The site on this EfeO-type cupredoxin-like domain-containing protein from Rhodospirillales poses a problem of mixed chemistry. Acidic side chains, which are costly to bury without a partner, lie alongside histidines and exposed hydrophobic groups on a surface of strands and loops. A binder has to accommodate them all, and here the candidate is a 91-residue minibinder.

Target sequence: MKIQSGLIAATLVLGSIFSVASGSTDALADDARIIKVEIQDHKFTPDRIEVAAGETFILEVSNRDPLPEEFESMALHIEKVIAGHTDGKIRINGLEAGEYAFIGEFHADQANGVIVVK

Starting binder: QRRYTRELRDARGRRYSLTVTLDEDDEGSLANAAIAVRKAIRKMPDLAKSPDARKVVEDFLRLALERGEDFPPSLRFRPGRVRITLEELPQ

The predicted pose of the binder on its target:
Amino acid sequence: MKIQSGLIAATLVLGSIFSVASGSTDALADDARIIKVEIQDHKFTPDRIEVAAGETFILEVSNRDPLPEEFESMALHIEKVIAGHTDGKIRINGLEAGEYAFIGEFHADQANGVIVVK
Amino acid sequence: QRRYTRELRDARGRRYSLTVTLDEDDEGSLANAAIAVRKAIRKMPDLAKSPDARKVVEDFLRLALERGEDFPPSLRFRPGRVRITLEELPQ
């Protein structure tokens, strides 16, 4: 039997997690740039975000639609559901140069974007 | 046990029957069902691009909202709690 149940705690509890923890030092210098992104009519605005290599930043995703959406980037290993008419914040620690696609999982044919790290 | 059936066409016109089965003991989370359906459809490129696929996902999201389910359902999606069958229908 898998131990999934108990470890809700584990995971979760320690869910503790504030995985923030894992970027602990960066948390101490928390003046990361906030980049605002809007979801409306199942689209991200902006859908292209440029940041510097090594830059830590916070995406503030505002879902203006009534249905929930999931900000998802396989490249960044991020999946965050944002309820209709709410905001979500996602901290992204410094990235290597490259392009990191993201989607709105529930409307992936319409909700697409890219983070370009230079 | 709750069961939902939807028909959809892919981009090539092939027809499918989607069946979603929720166990009552799992509280029948329709929010998790919507996520599971979307991920299953995503594995089929011709279906993922069809308007029918978007409508089916939206149907489950609306059902979840109508039942007052919380978002985010947070978690982890586990196929074993939501069973999805996708079957191509004869022409």
């Amino acid at each position: 039997m898998k131990i999934q149940s108990g470890l809700i705690a584990a995971t979760l509890v320690l869910g503790s997690i504030f995985s923030v923890a894992s970027g602990s030092t960066d948390a101490l210098a928390d003046d990361a740039r906030i980049i605002k992104v809007e979801i409306q009519d199942h689209k991200f605005t902006p859908d292209r975000i440029e940041v510097a290599a090594g830059e830590t930043f916070i995406l503030e995703v505002s879902n203006r639609d009534p249905l929930p959406e999931e900000f998802e980037s396989m490249a960044l290993h991020i999946e965050k559901v944002i309820a209709g008419h709410t905001d979500g914040k996602i901290r992204i620690n410094g990235l290597e140069a490259g392009e990191y696609a993201f989607i709105g999982e529930f409307h992936a044919d319409q909700a697409n974007g890219v983070i370009v790290v230079k | 046990q709750r069961r939902y059936t939807r028909e959809l066409r892919d981009a090539r016109g092939r027809r499918y029957s989607l069946t979603v089965t929720l166990d009552e003991d799992d509280e029948g989370s329709l929010a998790n069902a919507a996520i599971a359906v979307r991920k299953a459809i995503r594995k089929m490129p011709d279906l993922a691009k069809s308007p029918d696929a978007r409508k089916v996902v939206e149907d489950f999201l609306r059902l979840a909202l109508e039942r007052g389910e919380d978002f985010p359902p947070s978690l982890r999606f586990r196929p074993g709690r939501v069973r999805i069958t996708l079957e191509e229908l004869p022409q």

All structures and binding changes described here come from computation, and none has been checked by measurement.

At the start, the binder's first helix places I35 on target F106, while R38, K39 and R42 face the target's glutamates. The second helix reaches target L67, F106, H107, D109 and Q110, and a binder loop meets target P68 and V81. Substitutions are always in the binder, and each mutant is compared with the baseline, the best design so far.

## Mutant 1: V82A

Binder V82 sits in a loop and makes no lasting contact with the target. Shortening it to alanine is predicted to be helpful, and V82A enters the baseline. Alanine makes no lasting contact either, so the interface offers no direct explanation.

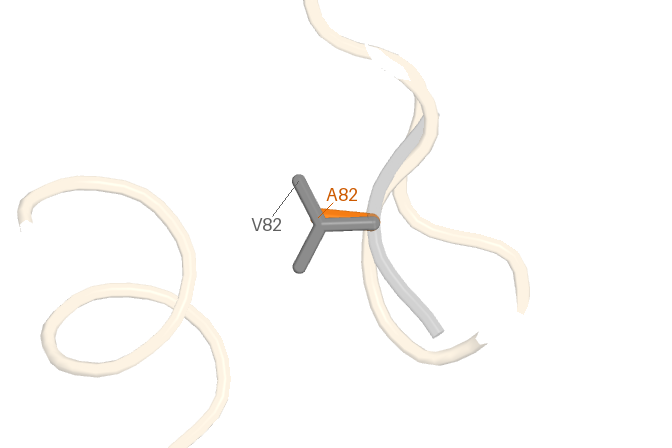
V82A, with no target residue near enough to draw; close-ups show the old side chain in gray, the new one in orange and target residues in blue. Throughout, dashed lines are the polar contacts of just the one model drawn; the description keeps to bonds found in a majority of the models.

## Mutant 2: R38K+P73L

In the baseline, R38 on the first helix forms salt bridges with target E70 and E105 and lies against E105 and F106. Loop residue P73 grazes target K80 and V81. The mutant scores far below the baseline, and no reliable binding arrangement emerges. Lysine keeps the charge but lacks arginine's reach and broad hydrogen-bonding head, while leucine removes proline's backbone restraint. Either could be responsible.

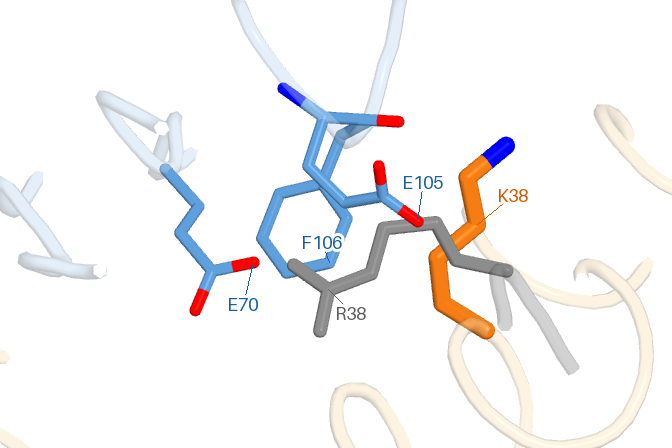
R38K with target E70, E105 and F106.

## Mutant 3: F71Y

F71, in a binder loop, rests on target P68. Tyrosine is predicted to impair binding severely, leaving the binder's placement uncertain. The only addition is a hydroxyl, which suggests that the ring tip has no room for it or no polar partner to offer.

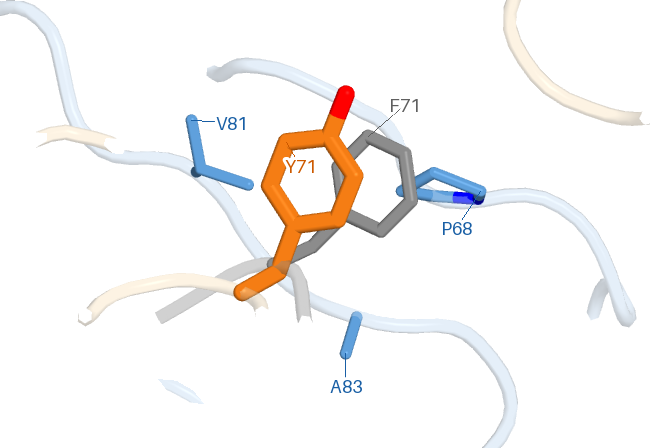
F71Y laid onto the earlier pose, with target P68, V81 and A83.

## Mutant 4: R38M

This time R38, the partner of target E70 and E105, changes alone. Predicted binding is reduced. Methionine still lies against target E105 and F106, but the salt bridges vanish, as do binder R54's contacts with target Q110 and binder E58's packing on target H107. Nonpolar contact apparently cannot replace a positive charge near these glutamates.

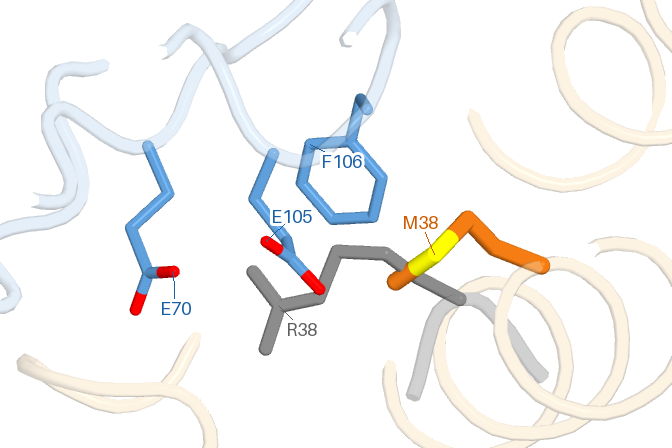
R38M with target E70, E105 and F106.

## Mutant 5: K49R+P73E

Both positions are in binder loops: K49 brushes target D109, and P73 is at the edge of target K80 and V81. The modelled interface deteriorates. E73 gains a backbone-to-backbone hydrogen bond with target V81, but R49 has no stable partner and binder R54 stops packing on target Q110. The new bond does not seem to offset the costs, which cannot be assigned to either substitution.

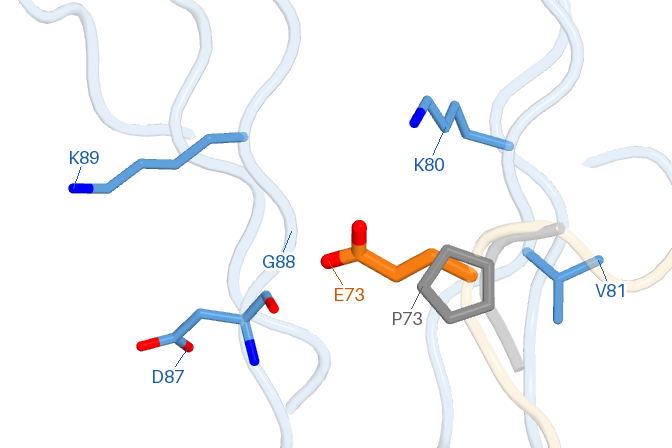
P73E with target K80, V81, D87, G88 and K89.

## Mutant 6: E58N+L61I

On the second helix, E58 lies against target L67 and H107 and hydrogen-bonds to the histidine, while L61 covers target F106. The pair is predicted to be very harmful, and the complex cannot be modelled with confidence. Asparagine gives up charge and length, and isoleucine moves a branch next to the backbone, so either the polar match or the hydrophobic fit may be spoiled.

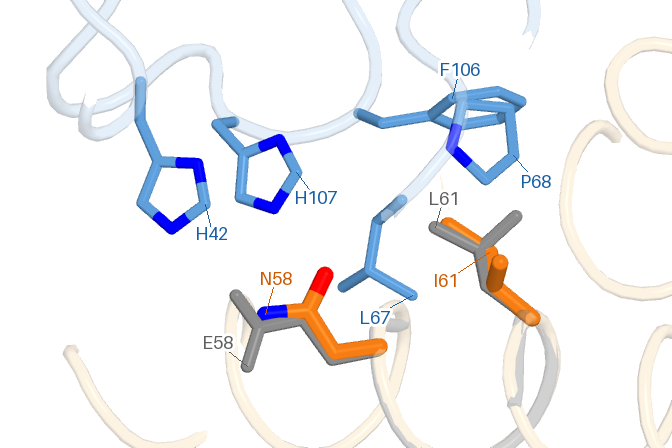
E58N+L61I laid onto the earlier pose, with target H42, L67, P68, F106 and H107.

## Mutant 7: L65I+P73V

L65, on the second helix, skims target P66, L67 and P68, much as P73 skims target K80 and V81. This mutant scores below the baseline. I65 remains marginal and V73 settles on target K80, but the binder shifts. Its K39 gains a salt bridge to target E72, while its R54 loses target Q110 and its E58 no longer packs on target H107. The move may cost the second helix more than it gains elsewhere.

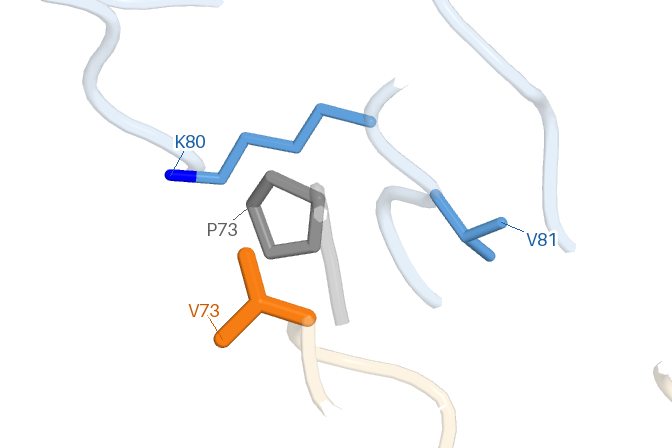
P73V with target K80 and V81, the old binder laid onto the new pose.

## Mutant 8: A34I+L65Y

A34 on the first helix only just reaches target F106, and L65 lightly touches target P66 to P68. With both enlarged, predicted binding is sharply reduced and no dependable docking is found. A light contact need not mean spare room: one or both larger side chains may crowd the interface or the binder's own fold.

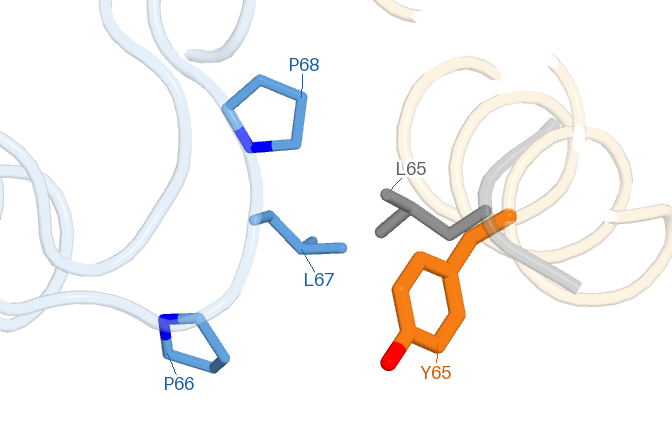
L65Y laid onto the earlier pose, with target P66, L67 and P68.

## Mutant 9: K49D

Binder loop residue K49 makes only glancing contact with target D109. Reversing its charge is predicted to be harmful. D49 stays near D109, and binder R54 again loses its packing on target Q110. Repulsion between the aspartates is plausible, but mutant 5 lost the same packing with a positive residue here, so charge may not be the whole explanation.

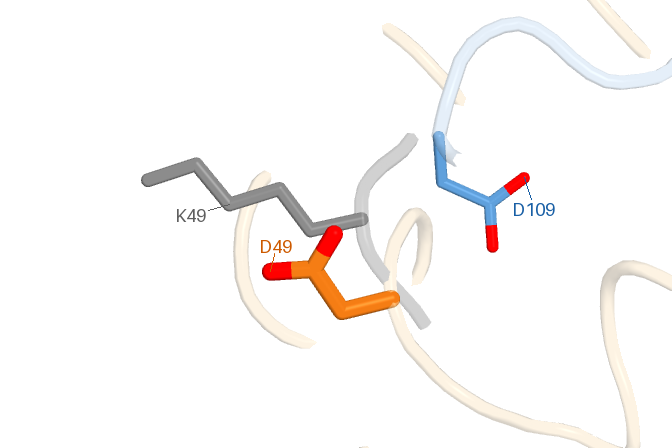
K49D with target D109.

## Mutant 10: I35R+R38A

On the first helix, I35 lies on target F106, and R38, a turn away, bridges to target E70 and E105. The modelled interface improves, and both substitutions are carried forward.

R35 takes over the salt bridge to target E70 while still covering F106, and A38 fits against target E105 and F106. The binder shifts, letting its K39 pair with target E72 and E105, although its R54 and E58 lose their packing on target H107. Read beside mutant 4, this suggests that R38 is dispensable when other positive residues take over its glutamates.

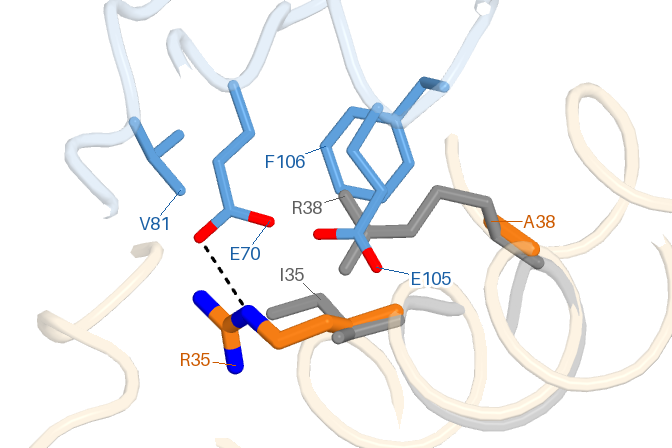
I35R+R38A with target E70, V81, E105 and F106, the old binder laid onto the new pose.

## Mutant 11: A36F+L61V

A36, on the first helix, has a faint contact with target S5, and L61 now rests on target L67 and F106. The mutant scores well below the baseline, with no trustworthy placement on the target. Valine may be too short to fill the hydrophobic junction, or phenylalanine too bulky for alanine's place.

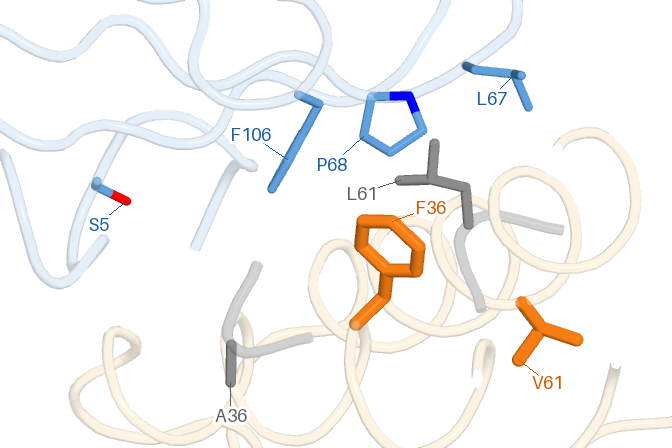
A36F+L61V with target S5, L67, P68 and F106.

## Mutant 12: A31L+E58D

A31 on the first helix has no persistent target contact, while E58 on the second touches target L67 and hydrogen-bonds to target H107. Together these substitutions are predicted to improve binding, and they join the baseline.

L31 reaches target F106, as does binder A34, and the shorter D58 keeps the contacts that glutamate made. Binder R35 now lies on target E105 and A38 leaves it, while salt bridges from binder K39 to target E79 and from binder R42 to target E72 are lost. Fuller burial of F106 is a likely benefit, though neither substitution is tested alone.

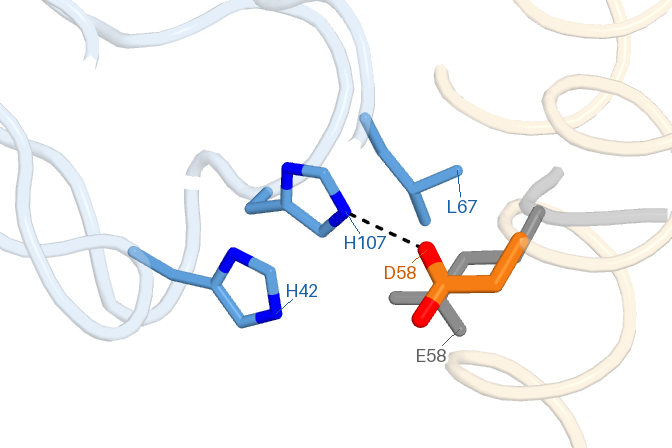
E58D with target H42, L67 and H107.

## Mutant 13: R35M+L61V

Binder R35 pairs with target E70 and lies along E105, and binder L61 spans target L67, P68 and F106. The modelled interface deteriorates badly. In a shifted pose, M35 rests on target F106 with no salt bridge, while V61 retains leucine's partners. Binder A38 and R42 gain packing on target E105 and I103, respectively. Leaving E70 without its arginine is a plausible cause, but valine, also present in mutant 11, may contribute.

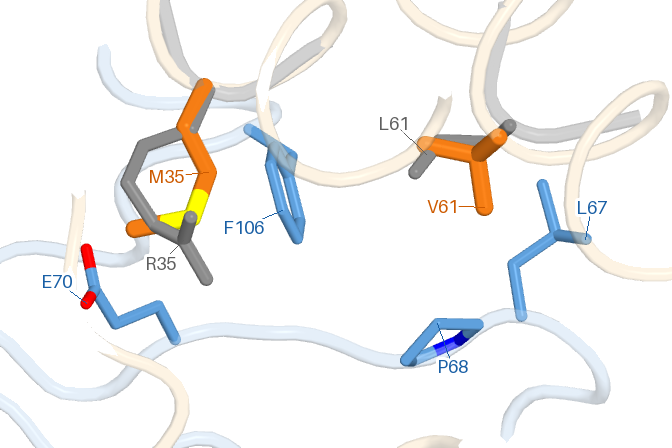
R35M+L61V with target L67, P68, E70 and F106, the old binder laid onto the new pose.

## Mutant 14: R35K+R42Y

R35 is the partner of target E70. Further along the first helix, R42 binds both the side chain and backbone of target E105 and touches target A108. Predicted binding is reduced.

The binder moves, and K35 bridges to target E70 and E79. Y42 lies across target H107, A108 and D109, hydrogen-bonding to D109 and the F106 backbone. Binder P73 gains a backbone bond to target V81, but binder K39 loses target E72 and R54 stops packing on target Q110. The new contacts may be a poor exchange for arginine's grip on E105.

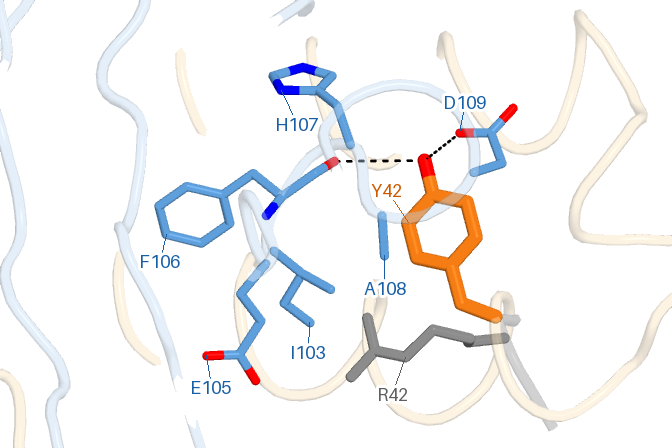
R42Y with target I103, E105, F106, H107, A108 and D109.

## Mutant 15: K55R+L75A

Neither K55 on the second helix nor L75 in a loop holds a regular contact with the target. The pair is predicted to be harmless, scoring about level with the baseline, which is retained. The new side chains also stay out of contact, consistent with the lack of change.

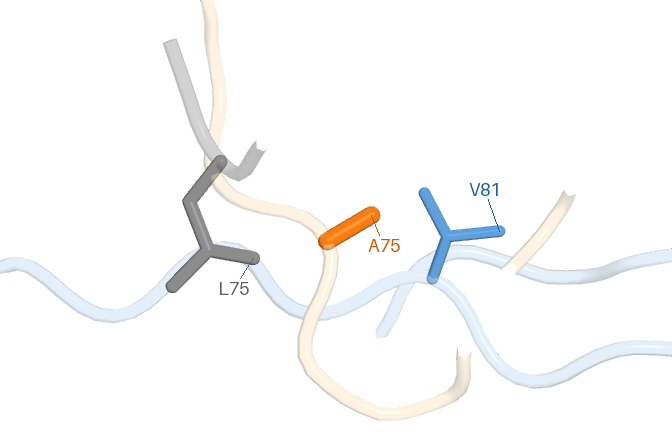
L75A with target V81, the old binder laid onto the new pose.

## Mutant 16: V57P+L61F

V57 and L61, on the second helix, both lie on target F106, and L61 also meets target L67 and P68. The substitutions are predicted to impair binding greatly. P57 loses contact, F61 loses target L67, and the binder shifts so that its L31 and A34 leave target F106. Binder R35 trades packing on target E105 for F106, and both R35 and K39 gain salt bridges to target E79. Proline probably disturbs the helix, and the larger ring may push the binder out of position.

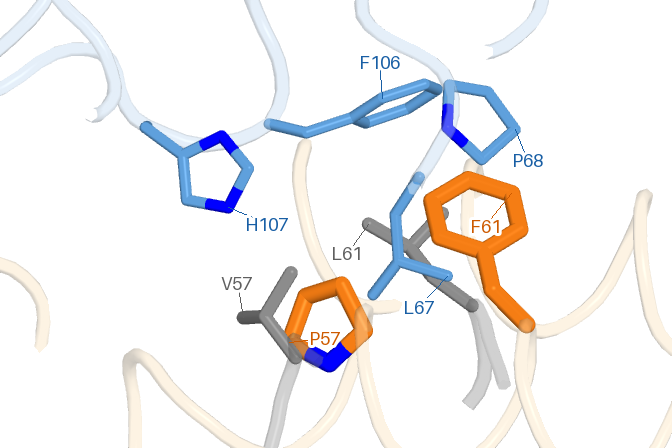
V57P+L61F with target L67, P68, F106 and H107.

## The resulting design

The best design is mutant 12, carrying A31L+I35R+R38A+E58D+V82A. It scores far above the starting binder, and its interface is modelled with confidence.

Final binder: QRRYTRELRDARGRRYSLTVTLDEDDEGSLLNAARAVAKAIRKMPDLAKSPDARKVVDDFLRLALERGEDFPPSLRFRPGRARITLEELPQ

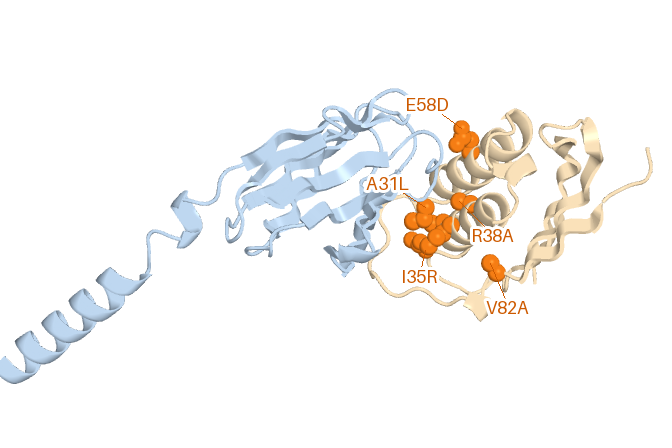
The whole final complex, with the target in pale blue, the binder in pale orange and side chains that differ from the start as orange spheres.

## What this target wants

The predictions favor a close hydrophobic enclosure around target F106, built from binder L31, A34, A38, V57 and L61, with small residues at 34 and 38. Binder L61 and L65 extend this surface to target P68, and binder P72 covers target V81.

Beside that patch, they favor long, positive side chains: binder R35 for target E70, K39 for E72 and E105, R42 for E105, and R54 for D109 and Q110. An acid at binder position 58 suits target H107.

The predictions argue against removing the positive partner of target E70 without a replacement, adding a hydroxyl to binder F71, or making binder position 49 acidic. Proline in the second helix, extra bulk at binder 34, 36 or 65, and replacement of binder L61 or P73 also appear only in mutants with reduced predicted binding, although each is tested only alongside another substitution.